# Side-chain substitutions in a minibinder against a PrcB C-terminal domain-containing protein

The target is a PrcB C-terminal domain-containing protein from unclassified Chloroflexota.

Target sequence: MAAVACGGAGAGVSDAQGIPFTDHGSTQQSEHEGAARIVVATDPQGTGLGPLASRDATRLYIAVFAGAQRTGGYDIRVLRIDRSGDTLKVSAVFSSPAAGAVTIQVLTSPARLVSIERRSAAGTRDVVLVDQSAVERARGTVPQSQP

Starting binder: HSRAAFEERLYRRLRREYRREFGPPSPRVLRYIRAHAALAAAGLGDGDDDESLNEWQYRILLRRLRRWHNQ

This is the structural model for those sequences.
């Protein structure tokens, strides 16, 4: 969310692009095999996807996990990140294989790591992962940062 | 290039360890290992951390290979 800088007005803010984020890449084989999950940490290692990025002290890292899948061909991508009050909303696409696609018959656990400027998350407490149908798939907490 | 090399290193490591623990892999086992190594290589970018990424994926995939073997 970008605040309107014209002073005082608490008008609803429409931000066409949301909070800028960097996509650090993905894996088909994360350690997380449960349901969908979202993890926020000040260090990539704390997300469980540490090898995908080097630590940058100005960044807040957000890992999104699609959870266990029966085959290859699944993916998760972050479309946008928005802020509403105390909550970060991470909108992601949970992709399935196309109907009739031939897929590799192995268990997978797709996940993706992104980051945002820490200041963009200042004062937030919660994060939600929402899919392309606006369904909440997971919740997490935002670390309360030390300066 | 680096994706193919990443996959091949991972495949060879997994195959070697499987053989050590369980004996010569069947063609079905080899296809399983190849499929996992290929999926692990997909979507990973280039970088100075290629060895670190390979080790990370190896540890995950070895645990899964062991579990799959024991089913």
């Amino acid at each position: 969310m970008a605040a309107v800088a014209c002073g005082g007005a608490g008008a609803g803010v429409s931000d066409a692009q949301g909070i800028p984020f960097t996509d650090h890449g993905s894996t088909q084989q994360s350690e997380h095999e449960g349901a969908a999950r979202i993890v926020v940490a000040t260090d990539p290692q704390g997300t469980g996807l540490g090898p995908l990025a080097s630590r940058d002290a100005t960044r807040l890292y957000i890992a999104v996990f699609a959870g266990a899948q029966r085959t290859g061909g699944y993916d998760i991508r972050v479309l946008r990140i928005d802020r509403s009050g105390d909550t970060l909303k991470v909108s992601a696409v949970f992709s399935s294989p196309a109907a009739g696609a031939v897929t590799i018959q192995v268990l997978t656990s797709p996940a993706r790591l992104v980051s945002i400027e820490r200041r963009s998350a200042a004062g937030t407490r919660d994060v939600v992962l929402v899919d392309q149908s606006a369904v909440e798939r997971a919740r997490g907490t935002v670390p309360q940062s030390q300066p | 290039h680096s994706r193919a090399a990443f996959e091949e290193r991972l495949y060879r490591r997994l195959r070697r360890e499987y053989r050590r623990e369980f004996g010569p892999p069947s063609p079905r086992v080899l296809r399983y290992i190849r499929a996992h190594a290929a999926l692990a290589a997909a979507g990973l970018g280039d970088g100075d951390d290629d060895e670190s990424l390979n080790e990370w994926q190896y540890r995950i995939l070895l645990r899964r290979l062991r579990r799959w073997h024991n089913q």

All structures and binding effects described here are model predictions, and experiments could show otherwise.

## The third helix and the target segment from T27 to E33

The first step, Q57I in the binder's third helix, is expected to reduce affinity greatly. In the starting design, Q57 forms hydrogen bonds with target T27 and with the backbone of target Q29. Isoleucine can neither donate nor accept such bonds through its side chain, and the variant has no reliable binding pose. The glutamine amide therefore appears to help fix the helix against the target.

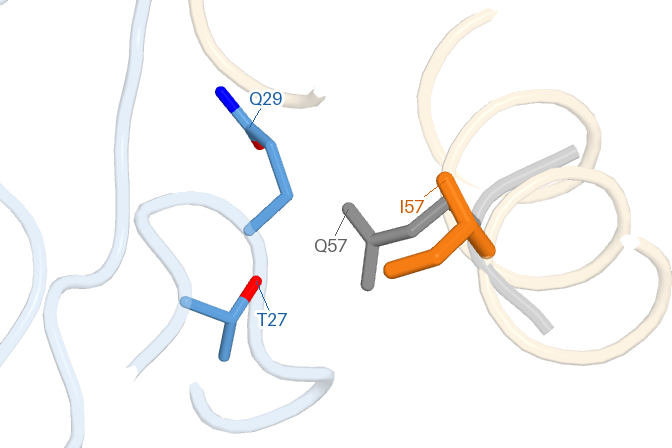
Binder substitution Q57I beside target T27 and Q29, with the old side chain in gray, the new one in orange and the target's residues in blue. Here and below, any dashes link polar atoms that lie close in one sampled model; some don't hold up in repeat predictions, and the text doesn't count them.

L61Y, one turn along the helix, is far inferior by the score. L61 rests against target Q29, whereas the larger tyrosine finds no lasting contact. Other binder residues shift as well. H36 moves from target V106 to Q29, and R64 gains a hydrogen bond to the backbone of target L107 but loses its packing and salt bridge with E33. The ring probably cannot use the space that leucine fills, unsettling the surrounding interface.

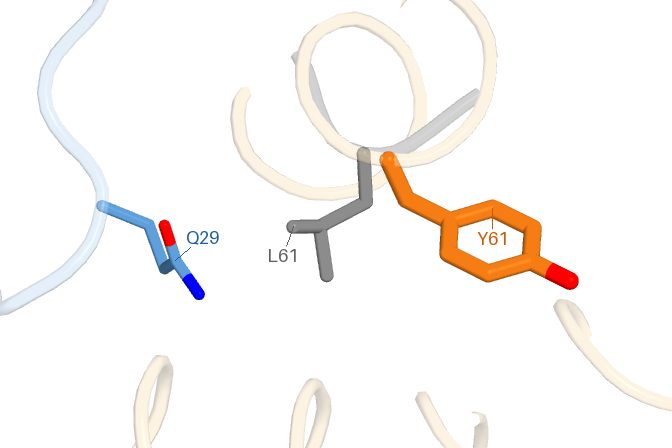
Binder substitution L61Y, shown with target Q29.

For R67Y, the predicted effect is negative. Binder R67 forms a salt bridge with target E33, which a neutral tyrosine cannot reproduce, and Y67 has no persistent partner. Binder R64 also loses its hydrogen bond to target S109. The result suggests that positive charge is useful near E33.

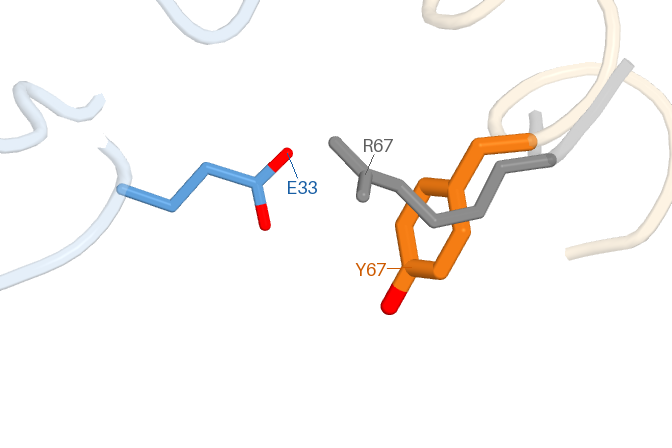
Binder substitution R67Y, shown with target E33.

I60L is strongly disfavored by the calculation. Binder I60 lies across target Q29, S30 and E31, and with leucine in its place the complex cannot be modelled with confidence. The two side chains are hydrophobic isomers, so shape is the likely cause: isoleucine branches next to the backbone, and leucine one carbon farther out.

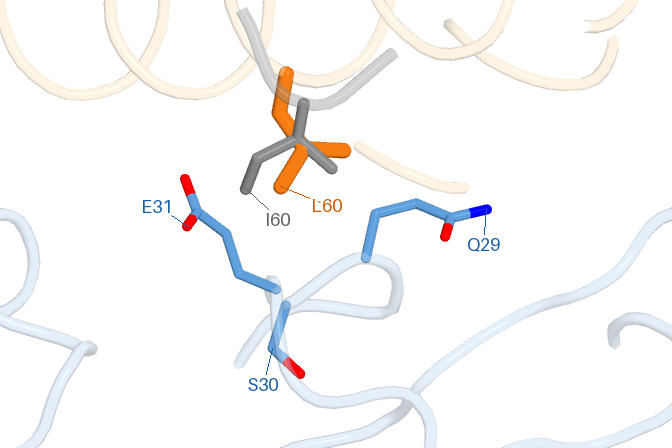
Binder substitution I60L, shown with target Q29, S30 and E31.

L61K has a large negative predicted effect. It exchanges the compact hydrocarbon that covers target Q29 for a flexible, charged chain, and no dependable pose emerges. Together with the tyrosine result, this suggests that the position needs a nonpolar group of about leucine's size. The starting design remains the current lead.

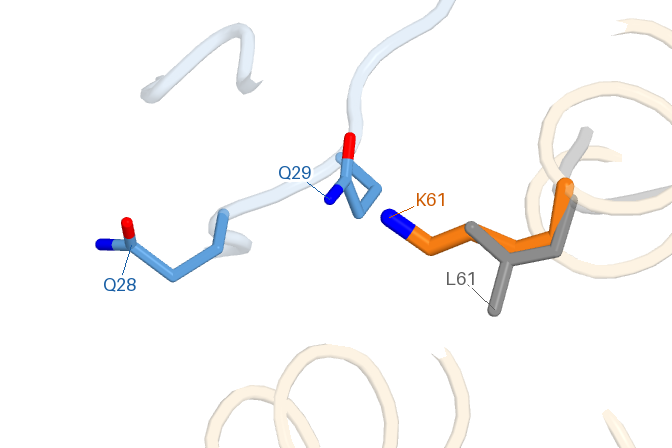
Binder substitution L61K near target Q28 and Q29, with the variant superimposed on the earlier design's pose.

## The start of the third helix, near target P51 and T27

S52K is expected to enhance affinity. Binder S52 has no regular contact with the target, while the longer lysine reaches P51, a residue in a target helix that binder L53 and W56 also touch. Lysine's methylene groups can lie against a proline ring while its charged end stays in water, which may account for the gain. The variant becomes the current lead.

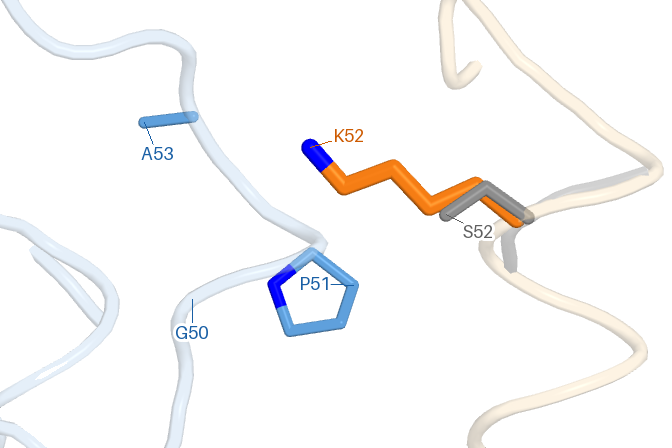
Binder substitution S52K, shown with target G50, P51 and A53.

K52W is inferior to this new lead by the score. Tryptophan contacts target P51 just as lysine does, so the contacts alone do not explain the difference. A bulky, rigid ring may suit this edge of the interface less well than a flexible chain. K52 is retained.

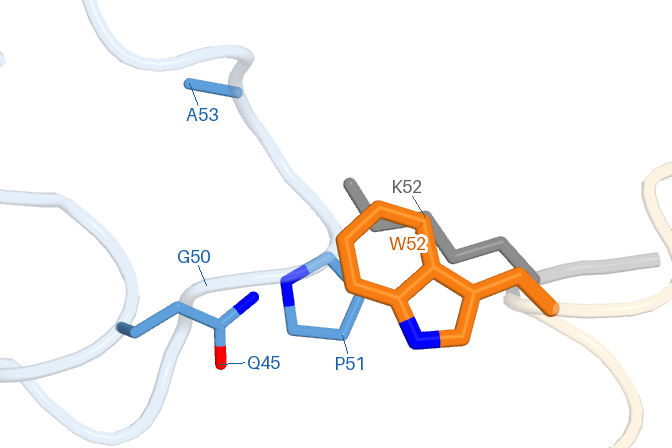
Binder substitution K52W, shown with target Q45, G50, P51 and A53.

The calculation strongly disfavors Q57L. In place of glutamine's hydrogen bonds to target T27 and the Q29 backbone, leucine only grazes those residues. Binder W56 also loses contact with target L52, and binder R64 no longer lies against E33. Since leucine and isoleucine both fare badly despite their different branching, the missing amide is the most plausible common cause.

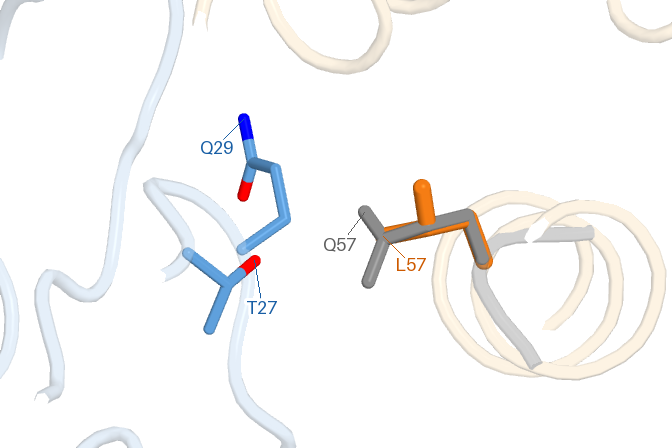
Binder substitution Q57L, shown with target T27 and Q29.

## The second helix and the target loop at V106

The predicted effect of H36N, in the binder's second helix, is positive. Histidine and asparagine both sit against target V106. With asparagine present, binder Y32 also packs against V106, a contact seen in the starting design but not in the lead just before this step. The smaller residue may let the helix settle more closely on the loop. The current lead now carries H36N+S52K.

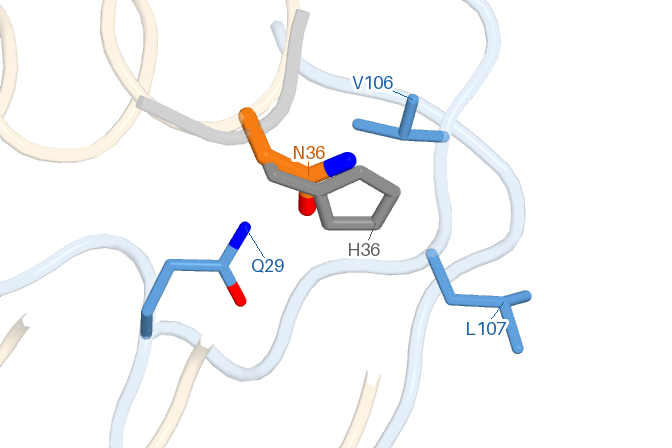
Binder substitution H36N, shown with target Q29, V106 and L107.

## The third helix around target Q29 and the preceding binder loop

Q57I, now made in this lead, is again expected to reduce affinity sharply. The hydrogen bonds to target T27 and the Q29 backbone are removed, and the binder's placement becomes uncertain. The gains at positions 36 and 52 evidently do not compensate for the loss of glutamine.

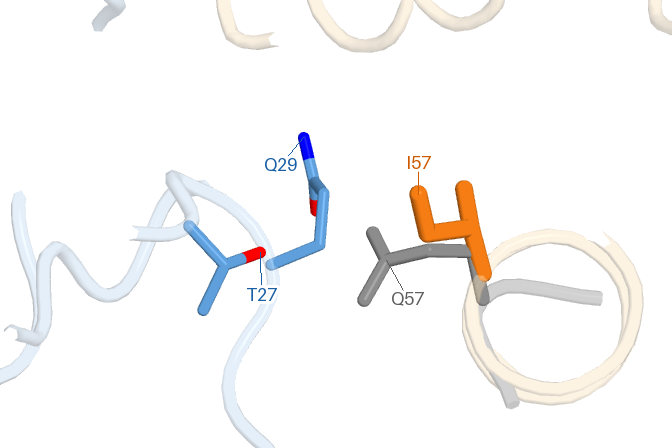
Binder substitution Q57I in the H36N+S52K background, shown with target T27 and Q29.

L61P scores far below the current lead. Leucine's contact with target Q29 gives way to a model with no trustworthy pose. Proline is too short to cover the same surface, and it lacks the backbone NH needed for regular helical hydrogen bonding. It may thus distort the helix that carries Q57, I60 and R64, in addition to removing the leucine.

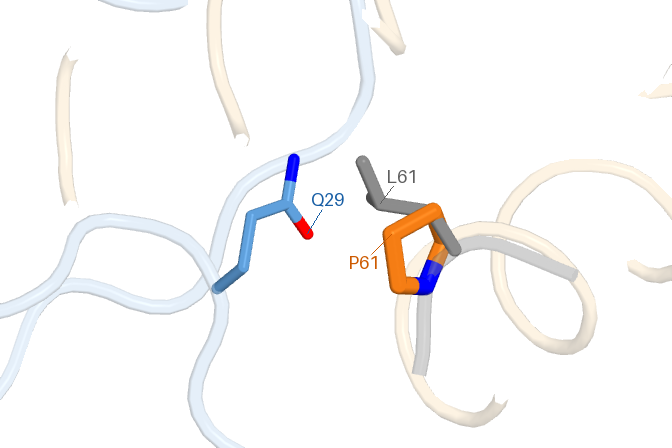
Binder substitution L61P, shown with target Q29.

With R64T, the predicted effect is strongly negative. Binder R64 forms hydrogen bonds with target Q29, S109 and the backbone of S30, and it both lies against E33 and makes a salt bridge with it. Threonine maintains none of these interactions. Arginine's length and its charged guanidinium group let it link separate target loops, which a short neutral side chain is unlikely to do.

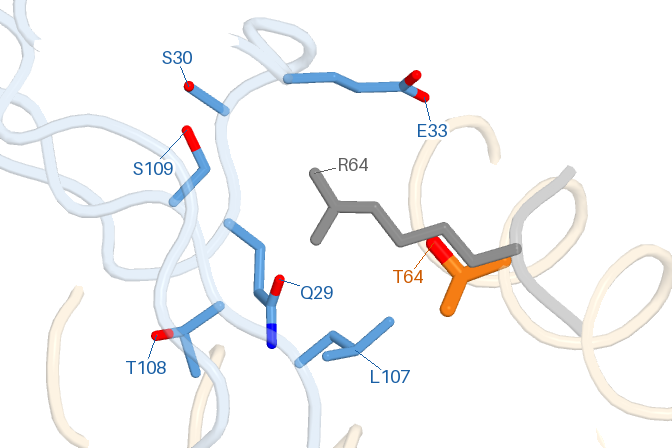
Binder substitution R64T, shown with target Q29, S30, E33, L107, T108 and S109.

D48V, in the binder loop before the third helix, leaves the predicted affinity essentially unchanged. Neither aspartate nor valine engages the target consistently, which is in keeping with a position that contributes little to the interface. Binder R64 gains a contact with target L107, but no clear benefit follows. The lead keeps D48.

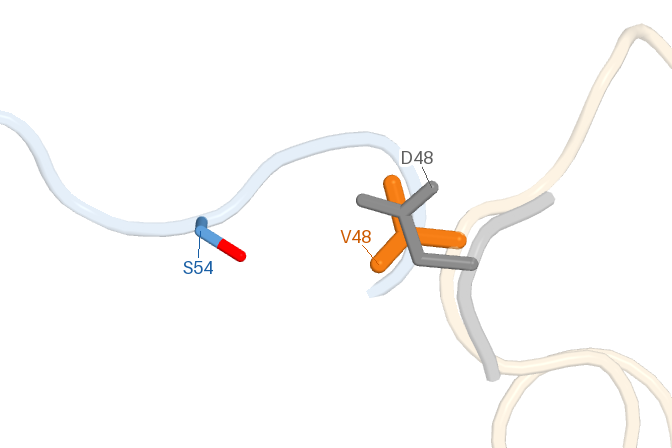
Binder substitution D48V, shown with target S54.

L61K, repeated in the H36N+S52K background, is heavily disfavored by the calculation. Once again, replacing the leucine that rests on target Q29 leaves no well-defined complex. Aromatic, charged and helix-breaking replacements have all fared poorly here, so a modest-looking contact can apparently matter a great deal.

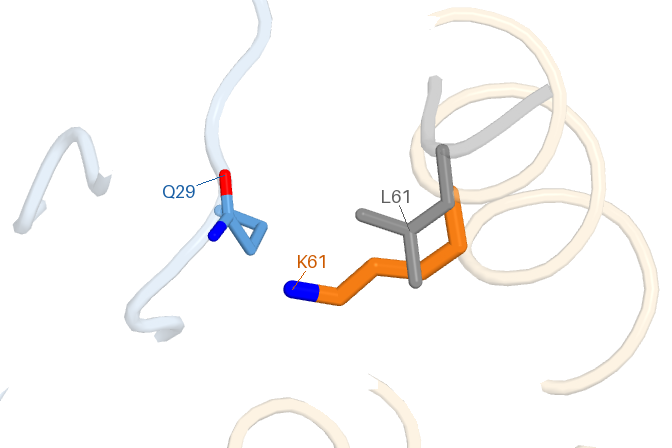
Binder substitution L61K in the H36N+S52K background, shown with target Q29.

## The nonpolar contacts near target I104 and L49

L39V, in the second helix, is superior by the score. In the current lead, binder L39 touches target I104, V106 and T108. Valine keeps I104 and V106, gives up T108 and adds Q28 and Q29, so the shorter side chain seems to fit better between these loops. Binder R64 also gains contact with target L107, although that contact brought no clear advantage with D48V. The substitution is carried forward, giving H36N+L39V+S52K.

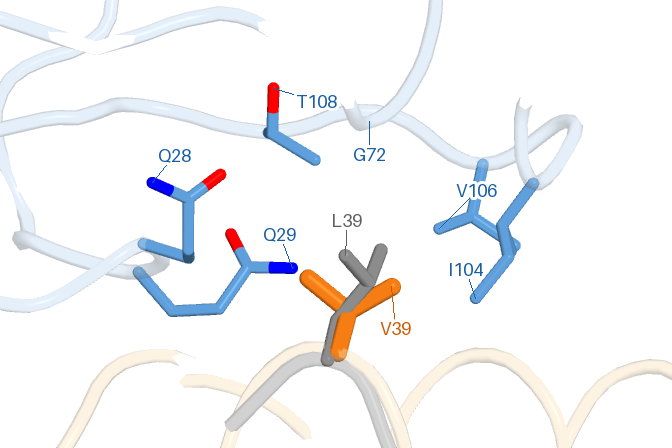
Binder substitution L39V, shown with target Q28, Q29, G72, I104, V106 and T108.

W56L, in the third helix, is expected to reduce affinity substantially. The broad ring of binder W56 spans target T27, L49, P51 and L52, of which leucine reaches only P51. Binder Q57 gains some packing against target Q29, but the backbone hydrogen bond from binder G43 to target S26 disappears, as does the contact of binder L44 with target T27. Tryptophan probably both fills this largely nonpolar patch and supports neighboring contacts, and the lead retains it.

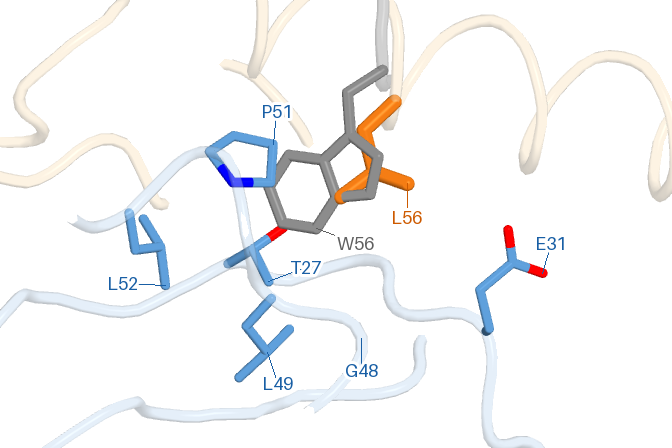
Binder substitution W56L, shown with target T27, E31, G48, L49, P51 and L52.

## The resulting design and the preferences of the site

The best design overall is H36N+L39V+S52K. It is far superior to the starting binder by the score, and its interface is predicted with confidence.

Final binder: HSRAAFEERLYRRLRREYRREFGPPSPRVLRYIRANAAVAAAGLGDGDDDEKLNEWQYRILLRRLRRWHNQ

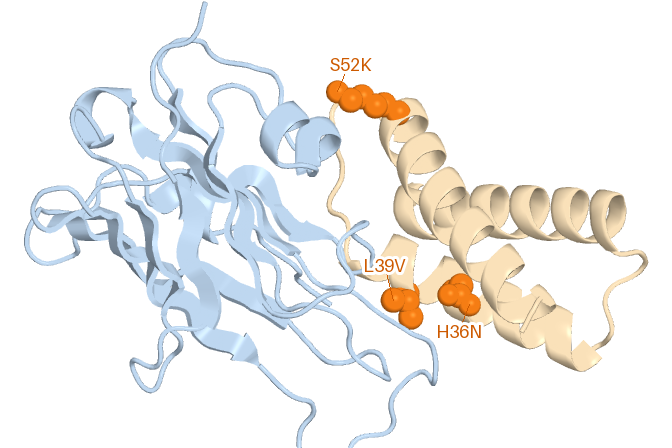
The whole final complex, with the target in pale blue, the binder in pale orange and the side chains that differ from the start as orange spheres.

The predictions favor an interface carried mainly by the binder's third helix. Position 56 calls for a large aromatic side chain over target T27, L49, P51 and L52, and position 57 for a glutamine that can hydrogen-bond to T27 and the Q29 backbone. Isoleucine at 60 and leucine at 61 provide closely fitted nonpolar contacts around target Q29. Arginines at 64 and 67 complement target E33, with R64 also linking Q29, S30 and S109. Binder R63 adds a salt bridge to target E31 in the final model, though its contribution is untested.

Around this core, the calculations prefer smaller side chains on the second helix: asparagine at 36 against target V106, and valine at 39 among target Q28, Q29, I104 and V106. At 52, lysine beside target P51 is favored over both serine and tryptophan, while loop position 48 appears indifferent to aspartate or valine. The changes predicted to be best avoided are shrinking W56, making position 57 aliphatic, altering the branching at 60, placing a bulky, charged or helix-breaking residue at 61, and removing either arginine that faces target E33.